# Fitting a nanobody to a Dabb family protein

The target is a Dabb family protein from Bacteroidota, and the surface the binder covers runs from a helical region through a loop into a strand. It mixes acidic side chains and lysines with hydrophobic residues.

Target sequence: MPSEQLPATKKSTDMKEPFVHAVYFWLKEPENLEARKKFEASIKAFIQQSAYVRSSHIGTPAPTSRPVIDSSYSYSLVVTFDSKEDQDKYQEEPVHLKFIEECKELWEKVVVYDSIVLGNEK

Starting nanobody sequence: QVQLQESGGGSVQAGGSLKLSCAASGRTSTILDMGWFRQAPGQDREFVATILWTGQPYYADSVKGRFTISRDNAKNTGYLQMNSLKPEDTAVYYCAAGNRFGGYSAGEYKYWGQGTQVTVSS

Folding the sequences together gives this model.
């Protein structure tokens, strides 16, 4: 593999936003197509309309299989914010409240992971 | 706007039990979490327990195994079953509700009841 090792470095892999909000949703009826369509339409509209979300990823379990992988969830949402304060404001947005109202009865379980970038000098 | 009303407080002997209720009214459709905090004289409000609309419960270490939080989403009512009560459980108990996925801090809850006194005699 003569060409792969140690290319010239340029820092290109870091996320710019320091705050990551990751949410995993289990649906009550994960095979119910109407429930999935409703959830997908609602979450996409919400994230597109949020004033505070900087980056987003909405997904389903990837086709990977190892003991350490928990693929039992139905949907994942990963969003980034400039600060915890912006995440707090995101929680109170009318579009967020609408998303909750439309979808909360679809959810069996929700798990949240919030993280902040490791303390590096900028 | 959401209004919260606690009931079920009172005086009991150590080792006794009480069940608190918290009825929510108003714009309850956006409530995600319902929680209980308590405040002894001269102290800040202390987290006791919270429960998501999915039924996922979370407890302070000091009450785990003795208290059970529950909710009835159809009635917009939360409950706190308090068993094996100790004199140190004496406090005013406050119901709280918010539009987040739970929280240990009082500042993470938007709506508050007026409190109900619990007194545990030795």
């Amino acid at each position: 593999m003569p060409s792969e090792q140690l290319p010239a470095t340029k820092k290109s892999t870091d996320m710019k936003e320091p705050f990551v909000h990751a949410v995993y949703f289990w649906l009550k009826e994960p095979e119910n197509l109407e429930a999935r369509k409703k959830f997908e339409a609602s979450i996409k509209a919400f994230i597109q309309q949020s004033a505070y979300v900087r980056s987003s990823h909405i997904g389903t379990p990837a086709p990977t299989s190892r003991p350490v992988i928990d693929s039992s969830y139905s949907y994942s949402l990963v969003v980034t914010f400039d600060s915890k304060e912006d995440q707090d404001k995101y929680q109170e947005e009318p579009v967020h409240l609408k998303f909750i109202e439309e979808c909360k009865e679809l959810w069996e379980k929700v798990v949240v992971y919030d993280s902040i970038v490791l303390g590096n000098e900028k | 706007q959401v209004q919260l009303q606690e009931s079920g407080g009172g005086s009991v002997q150590a080792g006794g039990s009480l069940k608190l209720s918290c009825a929510a009214s108003g714009r309850t459709s956006t409530i995600l979490d319902m929680g209980w905090f308590r405040q002894a004289p001269g102290q800040d409000r202390e987290f006791v327990a919270t429960i998501l609309w999915t039924g996922q419960p979370y407890y302070a270490d000091s009450v785990k195994g003795r208290f059970t939080i529950s909710r009835d989403n159809a009635k917009n009512t939360g409950y706190l079953q308090m068993n094996s009560l100790k004199p140190e459980d004496t406090a005013v108990y406050y119901c709280a509700a918010g539009n987040r996925f739970g929280g240990y801090s009082a500042g993470e809850y938007k709506y508050w009841g007026q409190g109900t006194q619990v007194t545990v005699s030795s």

The binder is a 122-residue nanobody (VHH) with three binding loops, CDR1, CDR2 and CDR3. Residues are numbered sequentially along each chain, not by an antibody scheme. Every complex here is a computed model, and every binding outcome is predicted from it rather than measured.

Each candidate adds one mutation to the running best. Initially that is the starting design, which cannot be placed on the target with confidence.

## CDR2

Problem: How does the binder respond to Q56M?

Solution: Predicted binding is essentially unchanged, and the starting design stays. Methionine replaces a polar amide with a hydrophobic side chain of similar length, but finds no consistent partner on the target.

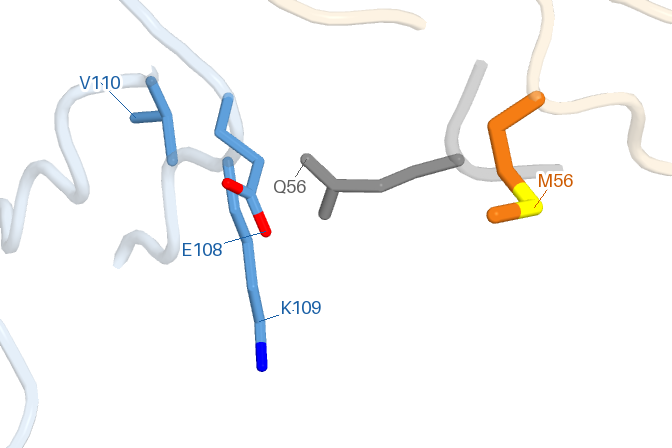
Q56M is shown with the old side chain in gray, the new one in orange, and target residues E108, K109 and V110 in blue. These views use one predicted model apiece and draw its polar contacts as dashes; the description keeps to bonds found in a majority of the models.

Problem: What happens when W53L replaces a broad aromatic ring with leucine?

Solution: Computed binding goes down, so W53 remains. Neither version has a reliable placement, leaving no contacts to explain the difference.

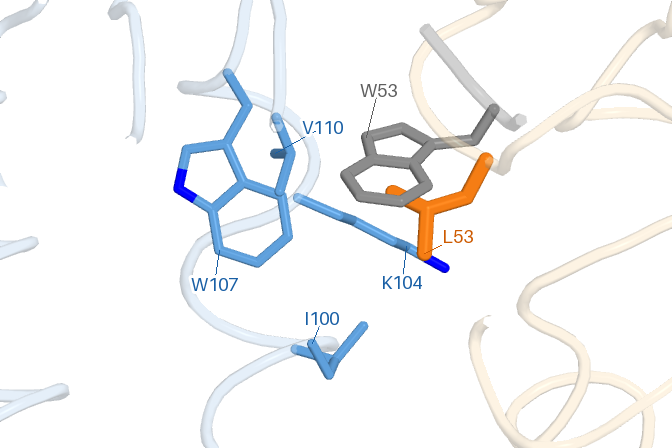
W53L appears with target residues I100, K104, W107 and V110.

Problem: What does T54N do at the neighboring position?

Solution: Predicted binding is improved, and this candidate becomes the running best. Where the earlier placement was uncertain, the binder's N54 now hydrogen-bonds to the backbone of target E108, in the strand. Asparagine's amide reaches farther than threonine's hydroxyl, which may help it anchor the loop.

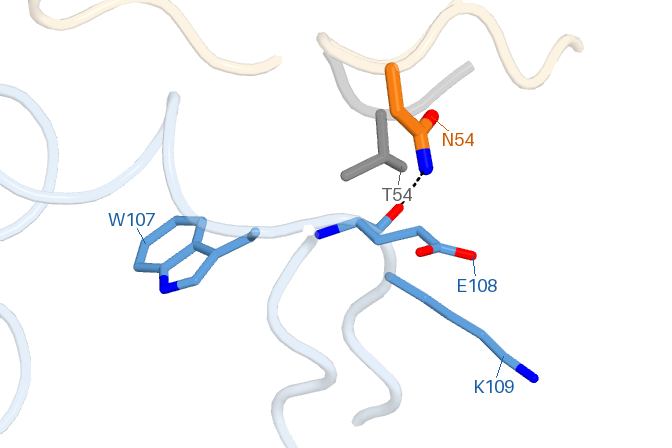
T54N is drawn beside target residues W107, E108 and K109.

## CDR1 and CDR3 along the helical surface

Problem: How does I31T, which adds a hydroxyl to CDR1, fare?

Solution: Predicted affinity is much lower, and the mutation is dropped. The binder's I31 hydrogen-bonds through its backbone to target K104, whereas the threonine version has no dependable placement. Threonine has the same backbone atoms, so isoleucine may act indirectly by supporting the loop's shape.

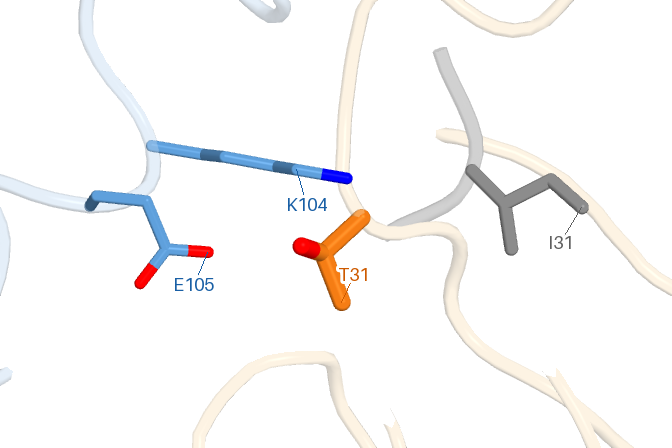
I31T is overlaid on the earlier design's pose, with target residues K104 and E105.

Problem: What follows when T28G removes a CDR1 side chain?

Solution: Computed binding falls sharply, so T28 stays. The threonine only grazes target K104, yet with glycine the whole complex becomes uncertain. So slight a contact hardly explains the loss; glycine may make the loop too flexible.

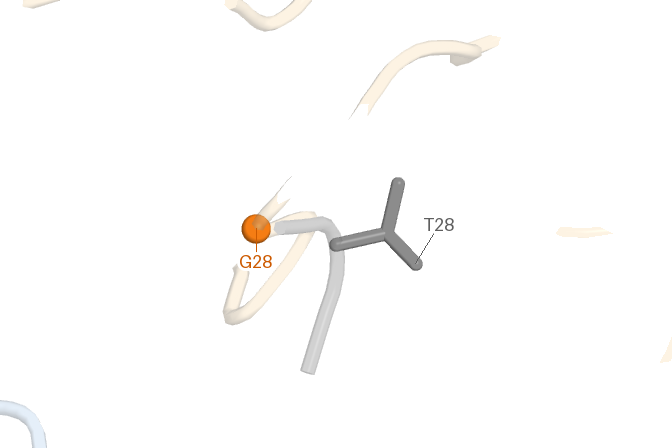
T28G is shown with no target residue near enough to draw.

Problem: In CDR3, what is the effect of N99H?

Solution: It is predicted to boost binding greatly, and it joins T54N in the running best. The binder's N99 hydrogen-bonds to the backbone of target Q91 and rests against target L97 and I100, while H99 keeps only the L97 contact. Elsewhere, binder F101 gains packing against target V112, and binder R100 loses a hydrogen bond to the backbone of target D88. The ring may reseat CDR3 so that better hydrophobic packing outweighs the lost bonds.

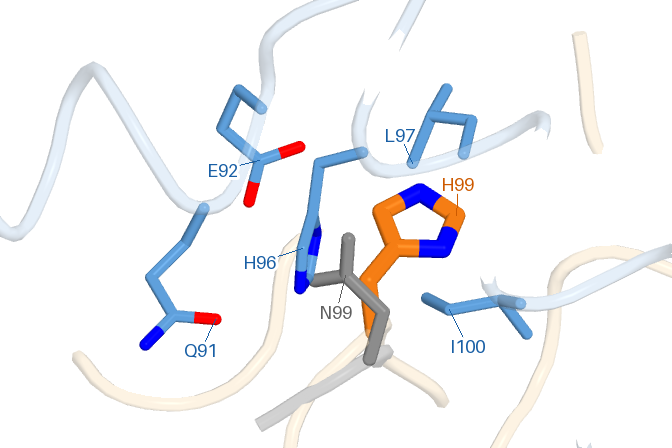
N99H appears among target residues Q91, E92, H96, L97 and I100.

Problem: How does a histidine in CDR1, L32H, compare?

Solution: Predicted binding is strongly reduced, and L32 is retained. This leucine lies against target I100 and K104, but the histidine candidate cannot be positioned reliably. A polar ring probably suits isoleucine and the hydrocarbon stem of lysine less well.

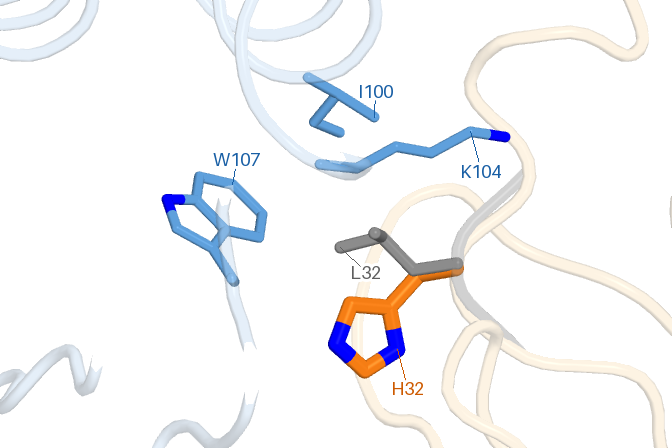
L32H is laid onto the earlier design's pose, beside target residues I100, K104 and W107.

Problem: What comes of exchanging a hydroxyl for a hydrophobic branch with S29V?

Solution: Predicted affinity is far lower, so S29 stays. The serine touches and hydrogen-bonds to target E101, while its backbone bonds to target K104. With valine, no convincing arrangement emerges. Its side chain cannot donate a hydrogen bond, and its branch may crowd the loop.

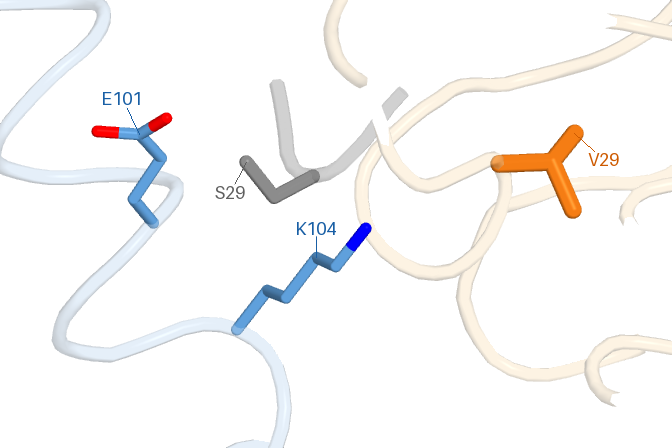
S29V is superimposed on the earlier design's pose, with target residues E101 and K104.

Problem: What does removing a negative charge from CDR1 with D33S do?

Solution: Computed binding goes up, and D33S is carried forward with T54N and N99H. Neither aspartate nor serine makes a lasting contact with the target here, so the contacts do not explain the gain. One possibility is that less negative charge suits this rather acidic surface.

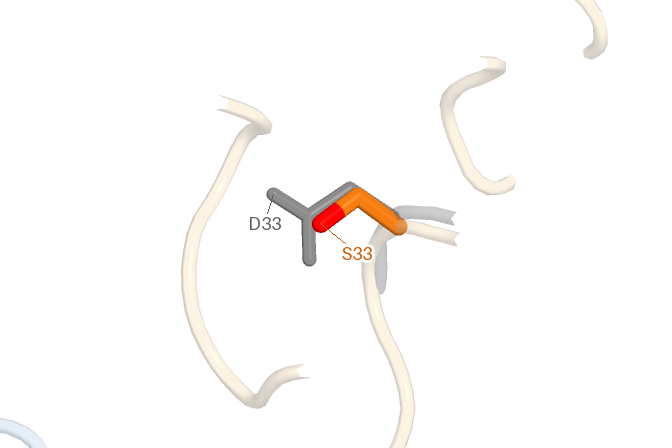
D33S is shown without target residues, as none lies close enough.

## Around the target's acidic residues

Problem: How does the charge reversal R27E in CDR1 affect the design?

Solution: It is predicted to diminish binding and is set aside. The binder's R27 lies against target E101 and forms a salt bridge with it. E27 has no stable partner, and binder T30 also loses its contact with E101. The likely cause is the loss of attraction between opposite charges.

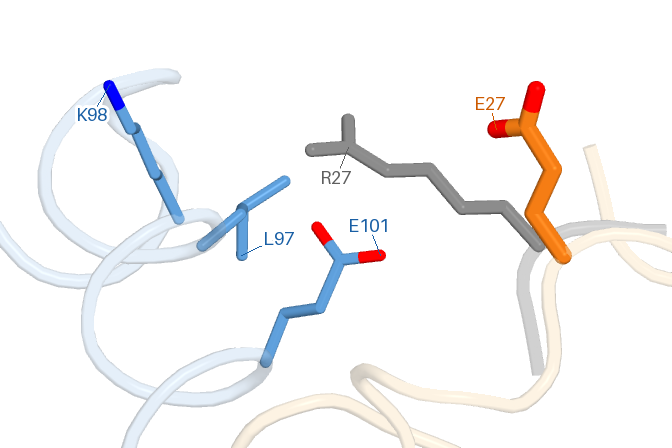
R27E is drawn with target residues L97, K98 and E101.

Problem: What happens when R100Y puts a neutral aromatic side chain in CDR3?

Solution: Predicted affinity is lower, and the binder keeps R100. Both side chains press against target Q91, but arginine's salt bridge to target D88 becomes a hydrogen bond from tyrosine. The aspartate appears to favor a charged partner.

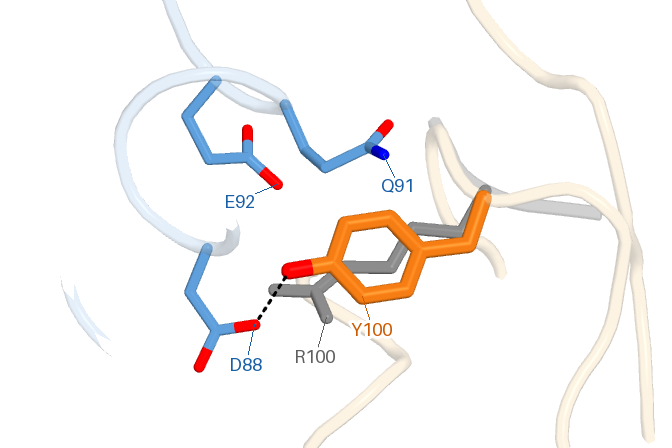
R100Y appears beside target residues D88, Q91 and E92.

## The middle of CDR1

Problem: What is the result of S29H, which offers a polar ring?

Solution: Predicted binding is reduced, so the running best stands. The binder's H29 preserves the backbone hydrogen bond to target K104 but loses serine's hydrogen bond and packing with target E101. Histidine can donate a hydrogen bond, but is probably the wrong size to do so here.

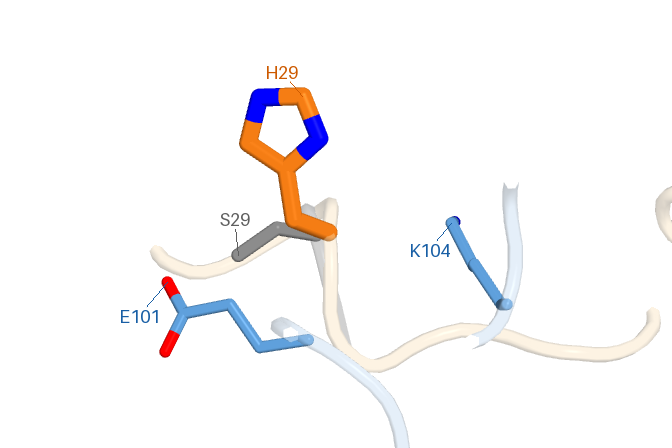
S29H is shown with target residues E101 and K104.

Problem: How does I31T fare now that N99H and D33S are present?

Solution: Computed binding again drops steeply, and I31 stays. The isoleucine version bonds through its backbone to target K104, and threonine again leaves the placement uncertain. The same result in two backgrounds strengthens the inference that this side chain supports the loop.

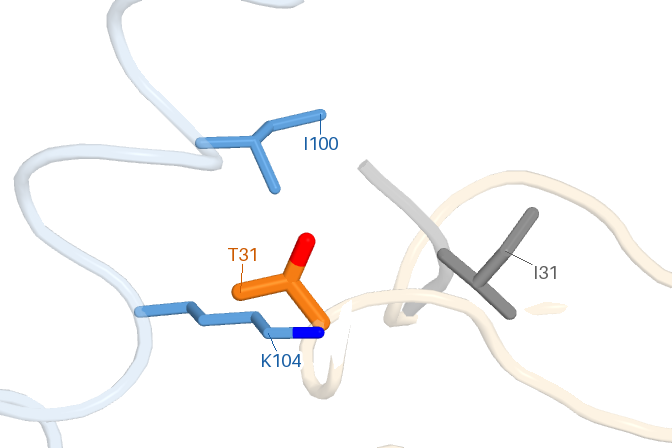
I31T is overlaid on the earlier design's pose, with target residues I100 and K104.

Problem: What does the reverse exchange next door, T30I, do?

Solution: Predicted binding is about the same, and the mutation is not adopted. Threonine and isoleucine both sit against target L97 and E101, suggesting that the hydroxyl at binder position 30 is dispensable.

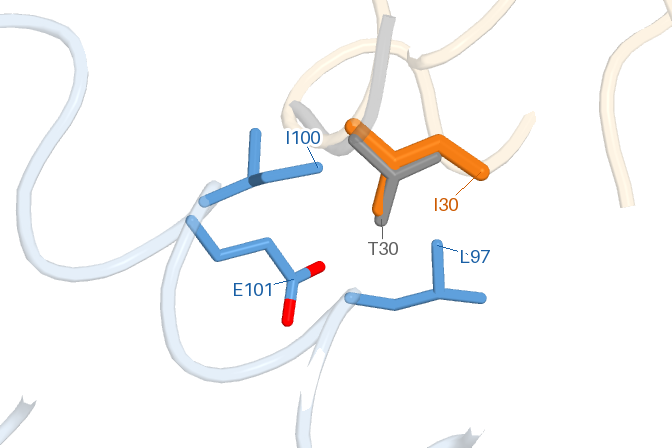
T30I is drawn beside target residues L97, I100 and E101.

Problem: How does an amide at that position, T30N, compare?

Solution: Predicted affinity is lower, so T30 remains. Asparagine keeps the contacts with target L97 and E101 and adds target I100. Binder T28 also gains a backbone hydrogen bond to target K104, and binder R100 a salt bridge to target E92. These additions do not explain the decline. Threonine and isoleucine both branch next to the backbone, and that shape may matter more than extra contacts.

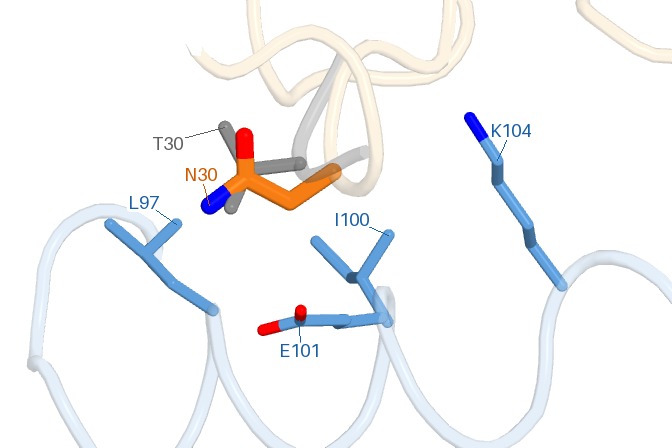
T30N appears with target residues L97, I100, E101 and K104.

Problem: What follows from placing aspartate in the loop with S29D?

Solution: Computed binding goes down, and serine is retained. The backbone hydrogen bond to target K104 survives, but the serine's bond to target E101 gives way to two negative charges close together, which probably repel. Valine, histidine and aspartate together point to a need for a small hydrogen-bond donor.

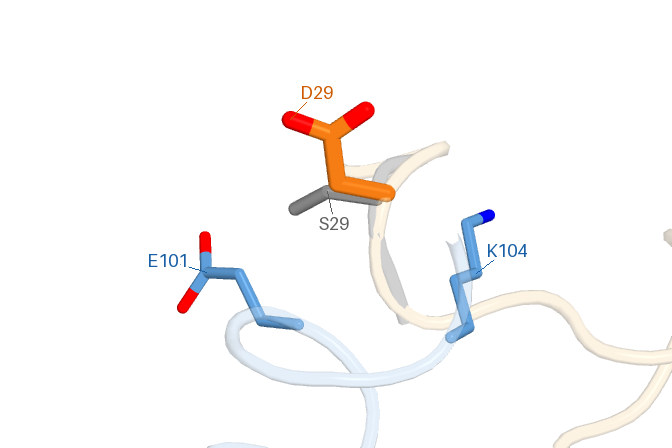
S29D is shown beside target residues E101 and K104.

## CDR2 and CDR3 on either side of the site

Problem: What happens when W53Y exchanges one aromatic side chain for another in CDR2?

Solution: It is predicted to diminish binding severely, and W53 stays. The tryptophan hydrogen-bonds to the backbone of target K104 and nestles against target K104, W107 and V110. Tyrosine touches target K104 and E105 instead, without that bond, and binder F101 loses its contact with target V112. Taken with W53L, this suggests that the site favors tryptophan's combination of a broad ring and a well-placed donor.

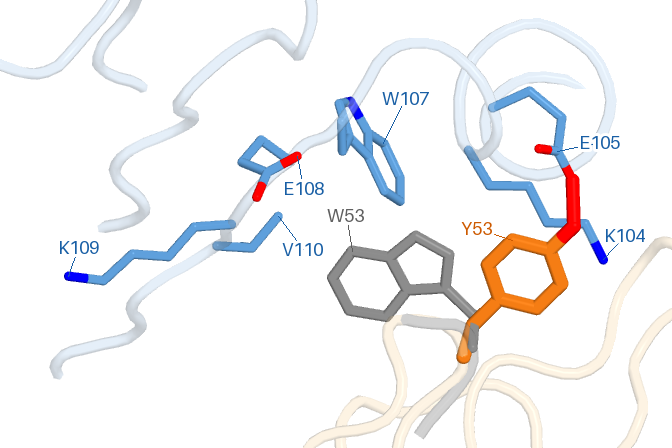
W53Y appears among target residues K104, E105, W107, E108, K109 and V110.

Problem: How does K110R, a swap of positive side chains in the binder's CDR3, turn out?

Solution: Predicted binding is effectively unchanged, so the binder keeps K110. Either residue forms a salt bridge with target E92. Binder R100 gains packing against target D88 and a salt bridge to target E92, without a clear benefit.

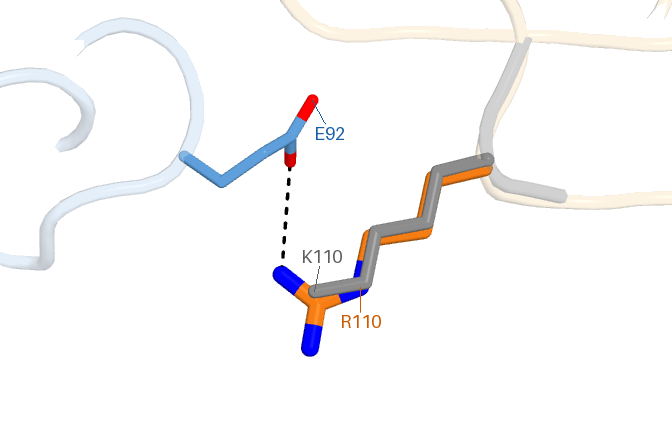
K110R is drawn with target residue E92.

## The whole interface

The best design overall carries D33S, T54N and N99H. Its predicted binding is greatly improved over the start, and its modeled interface is moderately confident.

Final sequence: QVQLQESGGGSVQAGGSLKLSCAASGRTSTILSMGWFRQAPGQDREFVATILWNGQPYYADSVKGRFTISRDNAKNTGYLQMNSLKPEDTAVYYCAAGHRFGGYSAGEYKYWGQGTQVTVSS

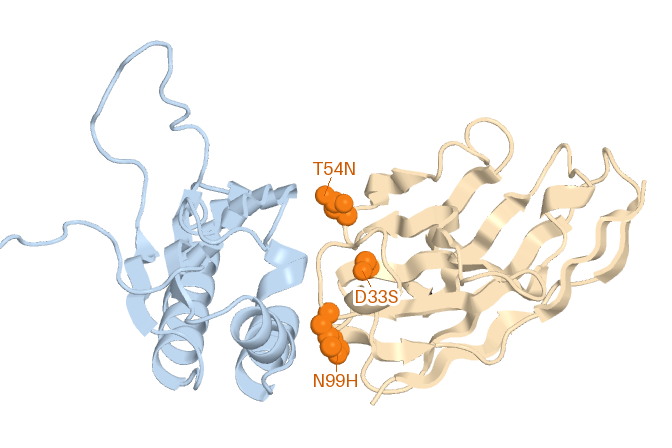
The final complex shows the target in pale blue and the binder in pale orange, with side chains that differ from the start as orange spheres.

Along the helical surface, the predictions favor positive binder residues opposite the target's acids: R27 at target E101, R100 at target D88, and lysine or arginine at position 110 facing target E92. In CDR1 they favor the small donor S29, a branched threonine or isoleucine at 30, and hydrophobic I31 and L32, with the loop's backbone bonding to target K104. Binder T28 and S33 are preferred despite little or no direct contact.

In CDR3, the models favor H99 against target E92 and L97, and they place the untested F101 against the hydrophobic patch of target W107, V110 and V112. In CDR2, they favor the large ring of W53 on that patch and the amide of N54 at the backbone of target E108.

The predictions argue against negative charge near target E101, glycine at binder position 28, polar replacements at 31 or 32, and smaller side chains at 53. Extra contacts alone do not ensure higher predicted affinity.